A lone phenylalanine on a helix is the most distinctive feature of this site, a greasy aromatic ring with acidic residues not far away. It belongs to the SUKH-4 immunity protein from Bacillaceae, the target here; immunity proteins of this kind are thought to protect bacteria from toxins.

Target sequence: MEIAKLNLPIDGKHFLLNHQIKENEFECLNIEFYTYSNGFLLDVVEWTKQNDFSLSLLDKEFTEKFLASLEKFKPYLVIGSNMDSGNLITIYQPTGEIYELEHEITERVERYFVNSSIEKMYSCFNYFKKYWVQLIEQQHYKDCDLINTFHDLKNKLVELDNNILINDDNYNRQFWNSLYHGKLNFLLEKSDEK

Starting binder sequence: SELERAREAFRRAIEENFGYSKILVSEGPFRAKMVIHRGKAAVTYKFKGKRYNQLKEFEEVTLEALLEVADAVIDFLEEVEAQ

Structure prediction before any mutation:
């Protein structure tokens, strides 16, 4: 789909037309972004047809049924993937909101909120990456209060996008809640190693 | 080595998630996703920027059969790296 012709809020469209997120820019967070510098994005249905090798597990009849079940997600345009979950990172055309889509051939398609806009997503990823690099590459996790540091990270993420919800609710499947807890637990385990 | 750590991580992910239809592993420059359905596995993996796809079929989906897939993936990458 041509980005300039999308029915997308103007700020999101402007970001996509003027800013290419580099494929490896957030690799340290296990997030990959796809190029859209040619001015085009694939919807979830077309992306799945072209790129999802798990379709090779299905015969023709089940492939057609699965792709038909994806049609209601056609407003979601693929911009990247979460390498930790295998889920797609998408922009929802009507609102410009960013959603993580779990679209496995064996399960229902589920969506998880990421950010209110691509601009807010980019700001949140840059902010989190800045501190993650310091904690891991410079080994600051050994010398700091991880709980308090992550609490400060949470507060800033919510300030950047007030629709982010990070809490201890086991039913909270938002992207930032999962990433926050996963990264904190990883560092707590790493700091406890002898 | 990177590939030996990847092998250990992939095998561990399989052991810990045996019975699930999706198995994911991330270790250094190695990433893999294995989707298991009706006696087959679709494996997508990436190492040092290169992507690969493999389809595996089984007489029976056992832990040992899936561990063999992980070993075959890593063995293949070792051959690629040796060239």
């Amino acid at each position: 789909m041509e980005i300039a012709k999308l029915n997308l809020p103007i700020d999101g469209k402007h970001f996509l037309l003027n800013h290419q997120i580099k494929e490896n820019e957030f690799e340290c967070l296990n997030i990959e972004f796809y190029t859209y510098s040619n001015g085009f994005l694939l919807d979830v249905v077309e992306w799945t047809k072209q790129n999802d090798f798990s379709l090779s597990l299905l015969d023709k009849e089940f492939t057609e049924k699965f792709l038909a079940s994806l049609e209601k997600f056609k407003p979601y345009l693929v911009i990247g993937s979460n390498m930790d979950s295998g889920n797609l990172i998408t922009i929802y055309q009507p609102t410009g909101e960013i959603y993580e889509l779990e679209h496995e051939i064996t399960e229902r398609v589920e969506r998880y909120f990421v950010n209110s806009s691509i601009e807010k997503m980019y700001s949140c990823f840059n902010y989190f990456k800045k501190y993650w690099v310091q904690l891991i590459e410079q080994q600051h996790y050994k010398d700091c209060d991880l709980i308090n540091t992550f609490h400060d990270l949470k507060n800033k993420l919510v300030e950047l996008d007030n629709n982010i919800l990070i809490n201890d609710d086991n039913y909270n499947r938002q992207f930032w809640n999962s990433l926050y807890h996963g990264k904190l637990n990883f560092l707590l385990e790493k700091s406890d190693e002898k | 080595s990177e590939l030996e750590r990847a092998r250990e991580a992939f095998r561990r992910a399989i052991e810990e998630n045996f019975g699930y239809s999706k198995i994911l592993v991330s270790e250094g420059p190695f990433r893999a996703k294995m989707v298991i359905h009706r006696g087959k596995a679709a494996v997508t993996y990436k190492f040092k920027g290169k992507r690969y796809n493999q389809l595996k079929e089984f007489e029976e989906v056992t832990l040992e059969a899936l561990l063999e897939v992980a070993d075959a993936v890593i063995d293949f990458l070792e051959e690629v790296e040796a060239q």

The phenylalanine is target F53. In the starting design, an 83-residue minibinder, A42, N53 and L55 of the binder all rest against it. V35 and H37 reach the neighbouring target L57, and H37 also touches target I105 and T106. Around this greasy centre lie charged contacts: binder K22 pairs with target E104, and binder K46 with target E23 and E32. Binder L24 and R31 cover the target loop around M83 to G86.

None of what follows has been checked at the bench: the structures and the outcomes alike are computed by models, not measured. Each candidate below changes the working design, meaning the best one so far. Try to guess each answer before reading it.

## Candidate 1: positions 24 and 33

Tell me if L to R at position 24, together with K to M at position 33, compromises binding.

Result: Yes, binding is predicted to be compromised, and the starting design remains the working design. Both swaps sit on neighbouring binder strands facing the target loop. L24 lies against target S85 and G86; R24 keeps S85, loses G86 and hydrogen-bonds to the backbone of D84. At position 33, both K and M only graze the target. A likely reason is that a long, charged side chain suits this spot less well than a compact greasy one, but the two swaps came together and neither can be blamed alone.

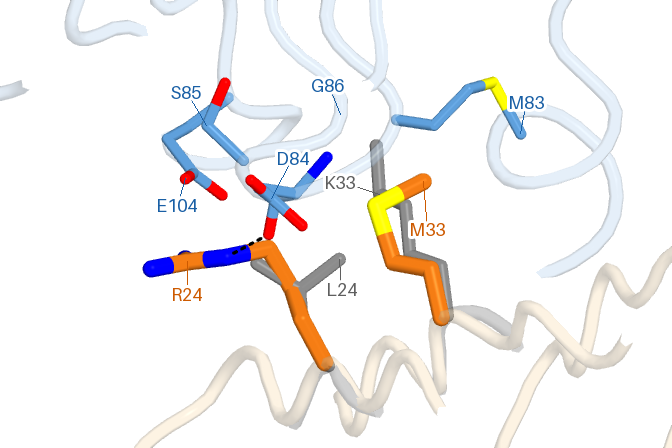
Close-up of L24R and K33M, with the old side chains in gray, the new ones in orange and target residues M83, D84, S85, G86 and E104 in blue. Here and below, any dashes link polar atoms that lie close in one sampled model; some don't hold up in repeat predictions, and the text doesn't count them.

## Candidate 2: position 31

If we swap in S for R at position 31, does the binder hold onto the target any differently?

Result: Not really; the predicted hold is about the same, and the working design stays as it was. R31, on the binder's second strand, hydrogen-bonds to target N30 and lies against target M83. The much shorter S31 gives up the hydrogen bond and only brushes M83. Since so little changes in the prediction, those R31 contacts probably contribute little in this design.

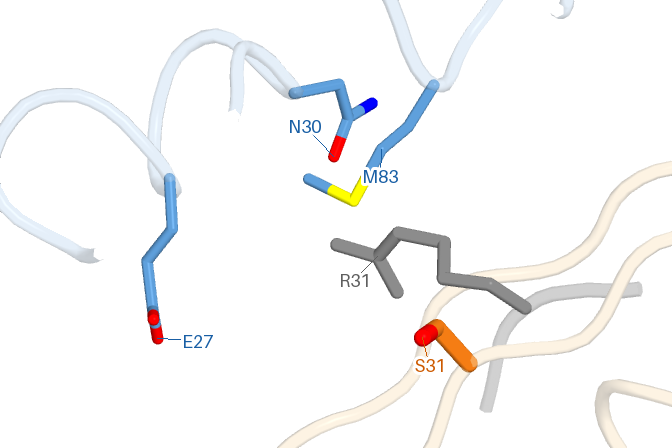
Close-up of R31S with target residues E27, N30 and M83.

## Candidate 3: positions 22 and 38

Could you say whether K to D at position 22, together with R to N at position 38, is a favourable change for binding the target?

Result: No, it is predicted to be strongly unfavourable, and the working design is kept. K22, on the first strand, forms a salt bridge with target E104 and hydrogen-bonds to the backbone of S85. R38, in a loop, only skims target F62. The model does not settle on a trustworthy placement for the double variant, so its new contacts cannot be read. Putting a negative charge where a positive one faced a glutamate is a plausible cause, though R38N came along and its share is unknown.

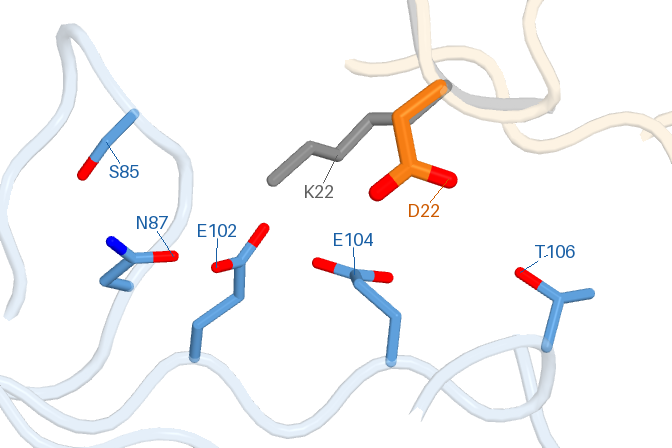
Close-up of K22D, laid onto the earlier design's pose, with target residues S85, N87, E102, E104 and T106.

## Candidate 4: position 41

Is binding to the target enhanced by swapping A to K at position 41?

Result: No, it is predicted to be greatly diminished, and the working design does not change. A41 sits on the third strand, just within reach of target L57. With K41 the model offers no placement reliable enough to read contacts from. The inference is one of size and charge: a long, charged side chain replaces a tiny neutral one beside a greasy residue.

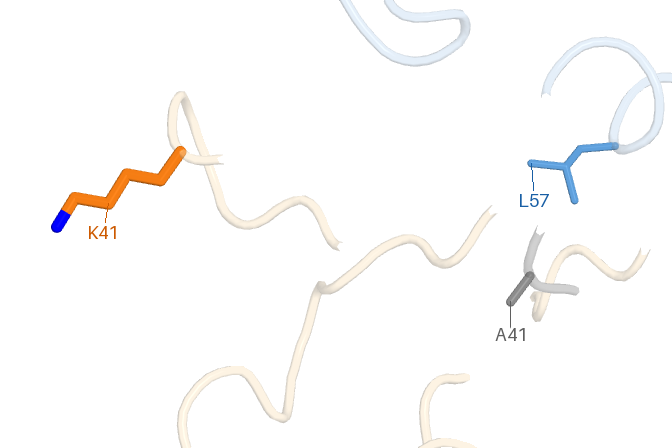
Close-up of A41K, laid onto the earlier design's pose, with target residue L57.

## Candidate 5: position 53

How is binding affected by N to F at position 53?

Result: Negatively, according to the prediction, so the working design stands. N53 is on the binder's fourth strand, resting against the target's own F53. One might expect two aromatic rings to suit each other, but the model is not sure where the new one goes, and its contacts are left open. Perhaps the larger side chain does not fit easily here.

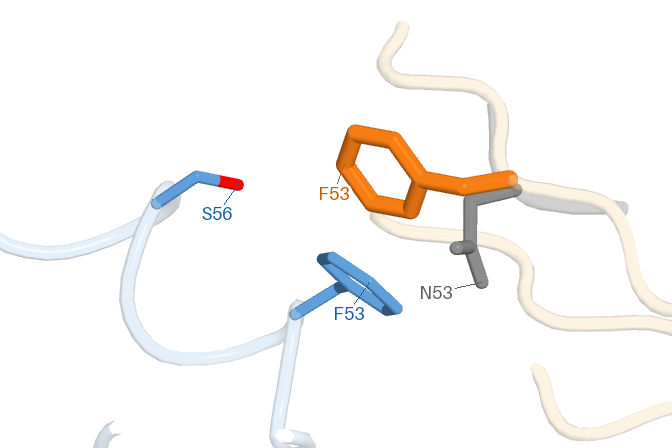
Close-up of N53F with target residues F53 and S56.

## Candidate 6: position 24

Tell me if L to F at position 24 compromises binding.

Result: Yes, the prediction is that it does, and the working design is retained. L24 touches target S85 and G86. F24 touches both of these and D84 as well, so it makes more contact yet fares worse. Contact alone therefore does not explain the result; a bulky ring may simply be too large for this stretch of loop.

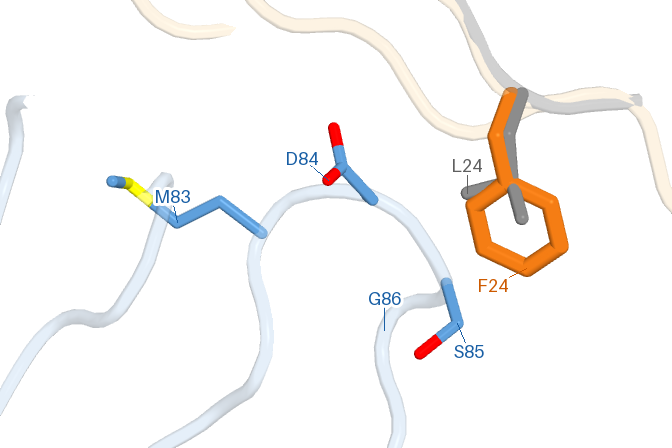
Close-up of L24F with target residues M83, D84, S85 and G86.

## Candidate 7: positions 37 and 54

If we swap in Y for H at position 37 and M for Q at position 54, does the binder hold onto the target any differently?

Result: Yes, it is predicted to hold on better, and this double variant becomes the working design. H37, on the second strand, touches target L57, I105 and T106. Y37 keeps L57 and I105, leaves T106 and adds L58. On the fourth strand, position 54 grazes target F53 both before and after. Elsewhere, binder K40 now lies against L57. A larger aromatic side chain plausibly suits the greasy L57 and L58, but the swaps were not tried apart, so the gain belongs to the pair.

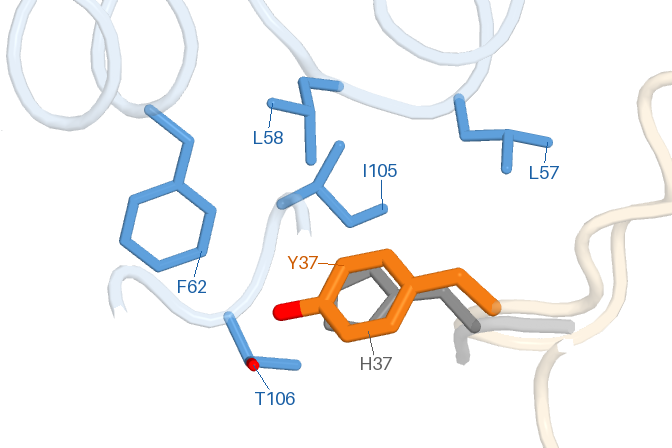
Close-up of H37Y with target residues L57, L58, F62, I105 and T106.

## Candidate 8: positions 24 and 53

Could you say whether L to F at position 24, together with N to L at position 53, is a favourable change for binding the target?

Result: No, it is predicted to be strongly unfavourable, and the working design with Y37 and M54 is kept. Before the change, L24 covers target S85 and G86, while N53 rests on target F53. Afterwards, neither new side chain has a placement the model trusts. Both swaps may add to the harm: F24 alone was predicted to hurt in the earlier design, and N53 has now been replaced by two greasy residues without benefit. How the blame divides is not known.

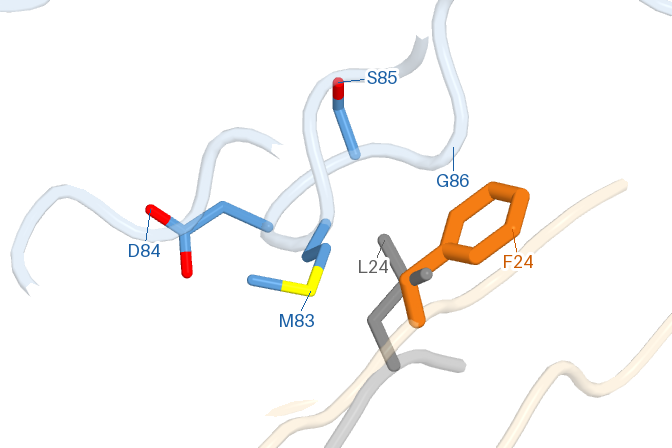
Close-up of L24F with target residues M83, D84, S85 and G86.

## Candidate 9: position 15

Is binding to the target enhanced by swapping E to R at position 15?

Result: No, it is predicted to be essentially unaltered, and the working design stays. Position 15 is on the binder's first helix, where neither E15 nor R15 makes a lasting contact with the target. Even a full reversal of charge probably matters little at a place that does not meet the partner.

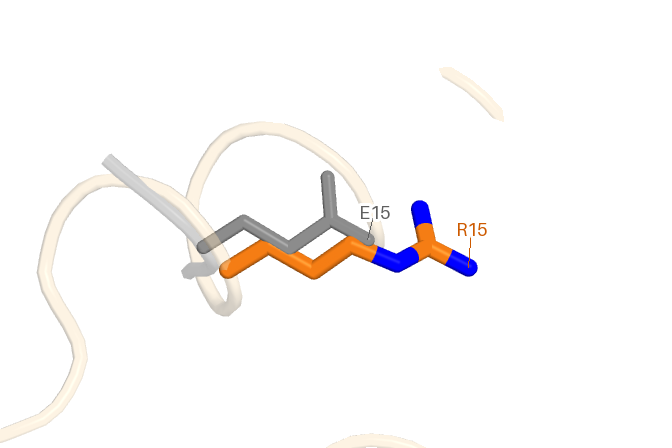
Close-up of E15R, with no target residue close enough to be drawn.

## Candidate 10: position 41

How is binding affected by A to V at position 41?

Result: Negatively, the model predicts, and the working design is unchanged. Both A41 and V41 just graze target L57, so the listed contacts do not account for the loss. V is greasy and uncharged, unlike the K tried here before, which hints that added size is itself unwelcome at this position.

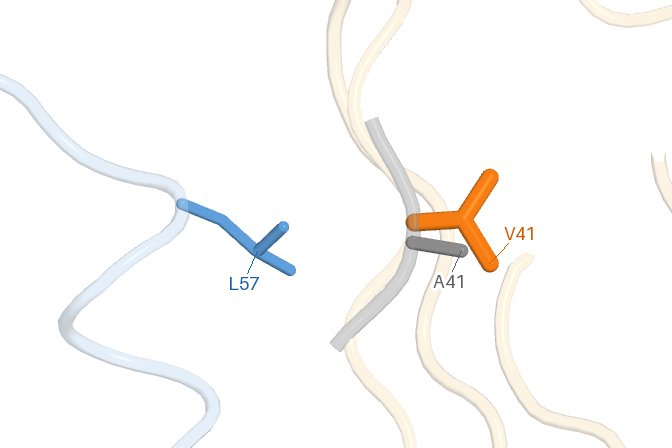
Close-up of A41V with target residue L57.

## Candidate 11: position 22

Tell me if K to A at position 22 compromises binding.

Result: Yes, binding is predicted to be compromised, and the working design remains. K22 has a salt bridge with target E104 and a hydrogen bond to the backbone of S85; A22 has no lasting contact at all. Binder L24 also loses target G86, while V35 gains I105. Here the swap stands alone, and losing the positive charge opposite a glutamate is the likely reason.

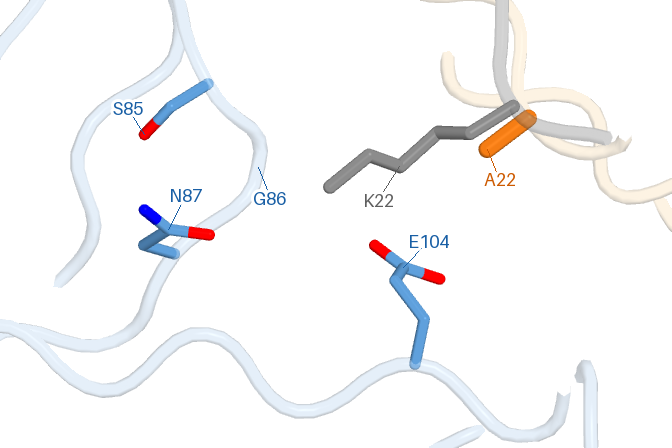
Close-up of K22A with target residues S85, G86, N87 and E104.

## Candidate 12: position 55

If we swap in Y for L at position 55, does the binder hold onto the target any differently?

Result: Not really; the predicted hold is about the same, so the working design is kept. L55, on the fourth strand, lies against target F53. Y55 keeps that contact and adds target S56 and L57. The larger aromatic side chain seems to be tolerated, but why its extra contacts bring no predicted gain is not clear from the model.

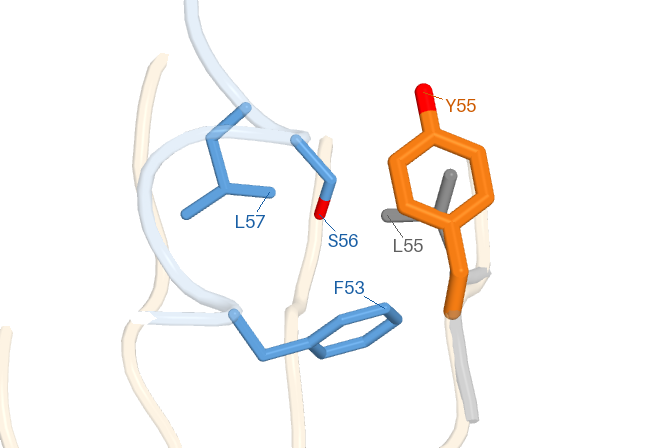
Close-up of L55Y with target residues F53, S56 and L57.

## Candidate 13: position 51

Could you say whether R to L at position 51 is a favourable change for binding the target?

Result: It is predicted to be neutral, neither favourable nor harmful, and the working design stays. R51, on the fourth strand, forms a salt bridge with target E32; L51 has no lasting contact. The lost charge pair apparently counts for little here, perhaps because binder K46 also supplies positive charge near E32.

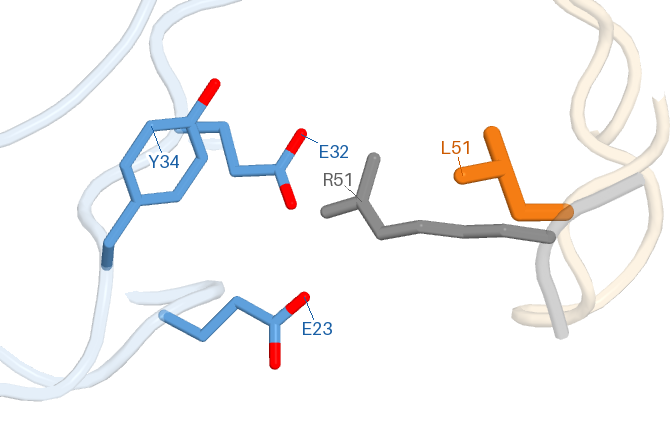
Close-up of R51L with target residues E23, E32 and Y34.

## Candidate 14: position 31

Is binding to the target enhanced by swapping R to H at position 31?

Result: Yes, it is predicted to be enhanced, and H31 joins Y37 and M54 in the working design. R31 here has a salt bridge with target E27, a hydrogen bond to N30 and contact with M83. H31 keeps M83 and hydrogen-bonds to E27. On paper that is a loss at the position itself, but other contacts shift: binder S21 meets target T106, K22 adds a salt bridge with E102, and V35 reaches I105, while L24 leaves G86. The benefit may come from these neighbours rather than from H31 directly.

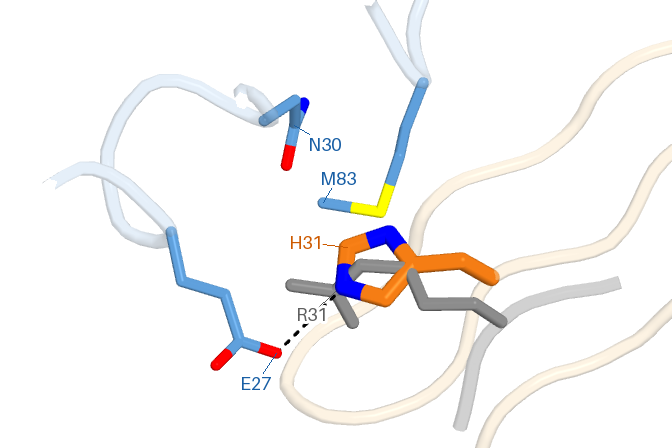
Close-up of R31H with target residues E27, N30 and M83.

## Candidate 15: position 41

How is binding affected by A to V at position 41, now that H31 is in place?

Result: Negatively again, by prediction, and the working design is not altered. As before, both side chains merely skim target L57. This time binder V35 also loses its contact with target I105. The same swap is unfavourable in two backgrounds, which strengthens the inference that extra bulk is poorly accepted here.

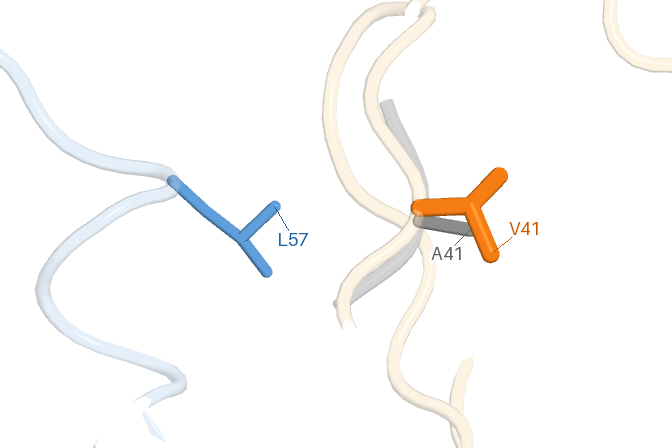
Close-up of A41V with target residue L57.

## Candidate 16: position 31

Tell me if H to E at position 31 compromises binding.

Result: Yes, binding is predicted to be severely compromised, and H31 stays in the working design. E31 still lies against target M83 but loses the hydrogen bond to target E27. Binder R51 also loses a salt bridge with target E23, while L24 regains G86. A negative side chain near the target's own glutamates probably invites repulsion, something the neutral S31 tried earlier would not do.

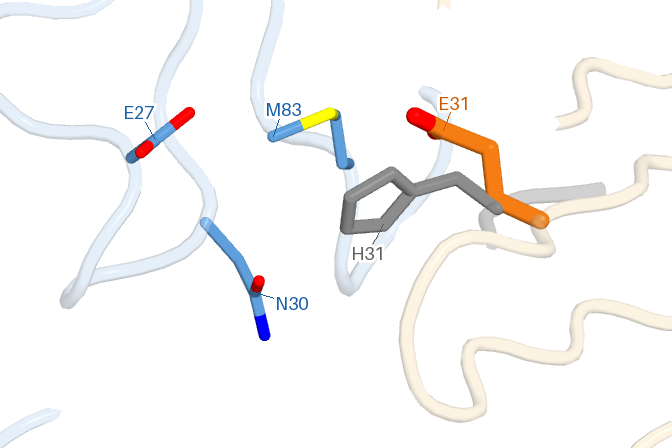
Close-up of H31E with target residues E27, N30 and M83.

## Candidate 17: position 24

If we swap in V for L at position 24, does the binder hold onto the target any differently?

Result: Yes, it is predicted to hold on better, and V24 enters the working design. Both L24 and V24 rest on target S85. The differences are next door: binder K22 gains a hydrogen bond to target N87, and K33 now lies against G86 and hydrogen-bonds to its backbone. A smaller greasy side chain may leave the neighbouring lysines more room, which would agree with the poor showing of the bulkier F24.

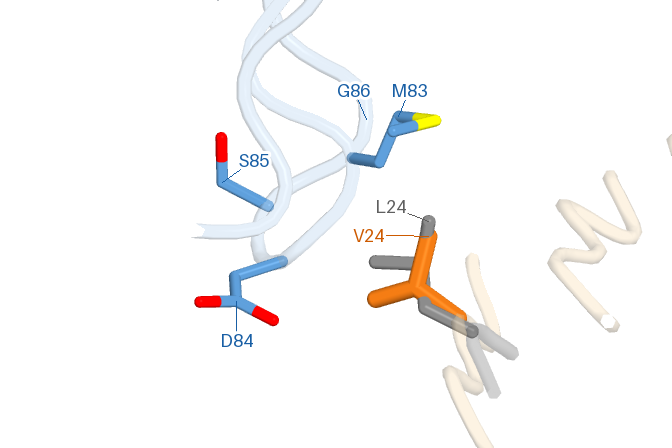
Close-up of L24V with target residues M83, D84, S85 and G86.

## Candidate 18: position 43

Could you say whether V to W at position 43 is a favourable change for binding the target?

Result: No, it is predicted to be unfavourable, and the working design keeps V43. On the third strand, V43 and W43 alike only skim target F53. Binder L55 gains target L57 while K40 loses it. These small exchanges do not explain the result; the sheer size of W is a possible cause.

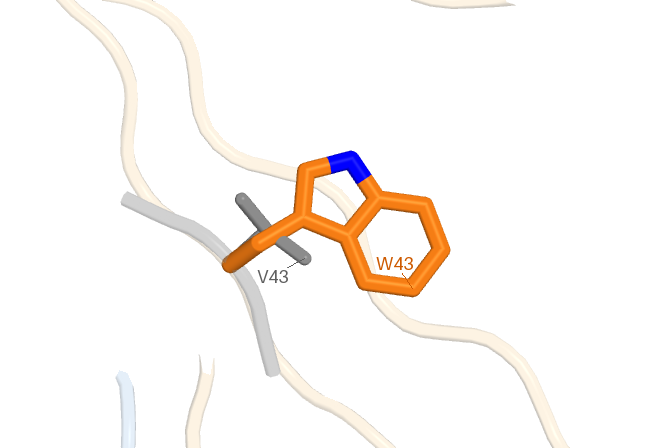
Close-up of V43W, with no target residue close enough to be drawn.

## The design that comes out best

The best design overall is the one reached with candidate 17. It differs from the start by V24, H31, Y37 and M54, and is predicted to bind far better than the starting design.

Final binder sequence: SELERAREAFRRAIEENFGYSKIVVSEGPFHAKMVIYRGKAAVTYKFKGKRYNMLKEFEEVTLEALLEVADAVIDFLEEVEAQ

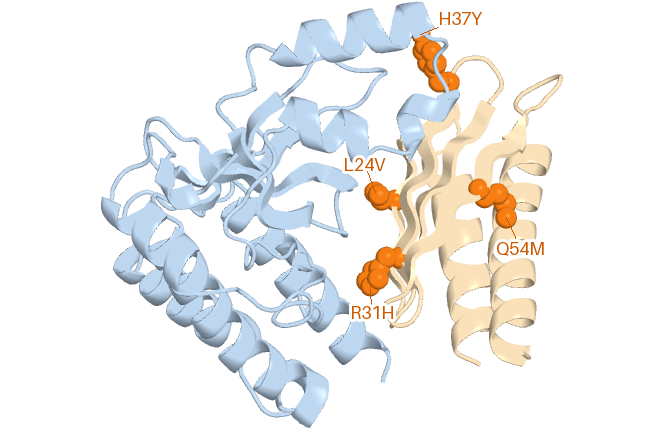
The whole final complex, with the target in pale blue, the binder in pale orange and the side chains that differ from the start as orange spheres.

## What this target wants from a binder

The predictions favor a greasy centre with positive charge around it. Against target F53, L57, L58 and I105, the final design sets V35, Y37, A42 and L55. An aromatic residue at 37 looks favourable, though it was only tested alongside M54. At 55, either L or Y appears acceptable.

Near target E102 and E104, the predictions favor a lysine at 22: removing its charge is expected to hurt, and the reversed charge did far worse in a double swap. K33 and K46 add positive charge facing E104 and the E23 and E32 pair. R51 also pairs with E32, but looked dispensable when tested.

Along the loop at S85, a small greasy residue at 24 is preferred: V over L, with F predicted to be worse and R worse in company with K33M. At 31, H is favoured, R and S scarcely differed in the starting design, and a negative charge is best avoided.

Bulk is the other thing to avoid. Position 41 is predicted to want A, position 43 prefers V to W, and N53 is better left alone, since F did worse there and L did far worse alongside F24. More contact is not always better: F24 and Y55 both touched more of the target without any predicted gain.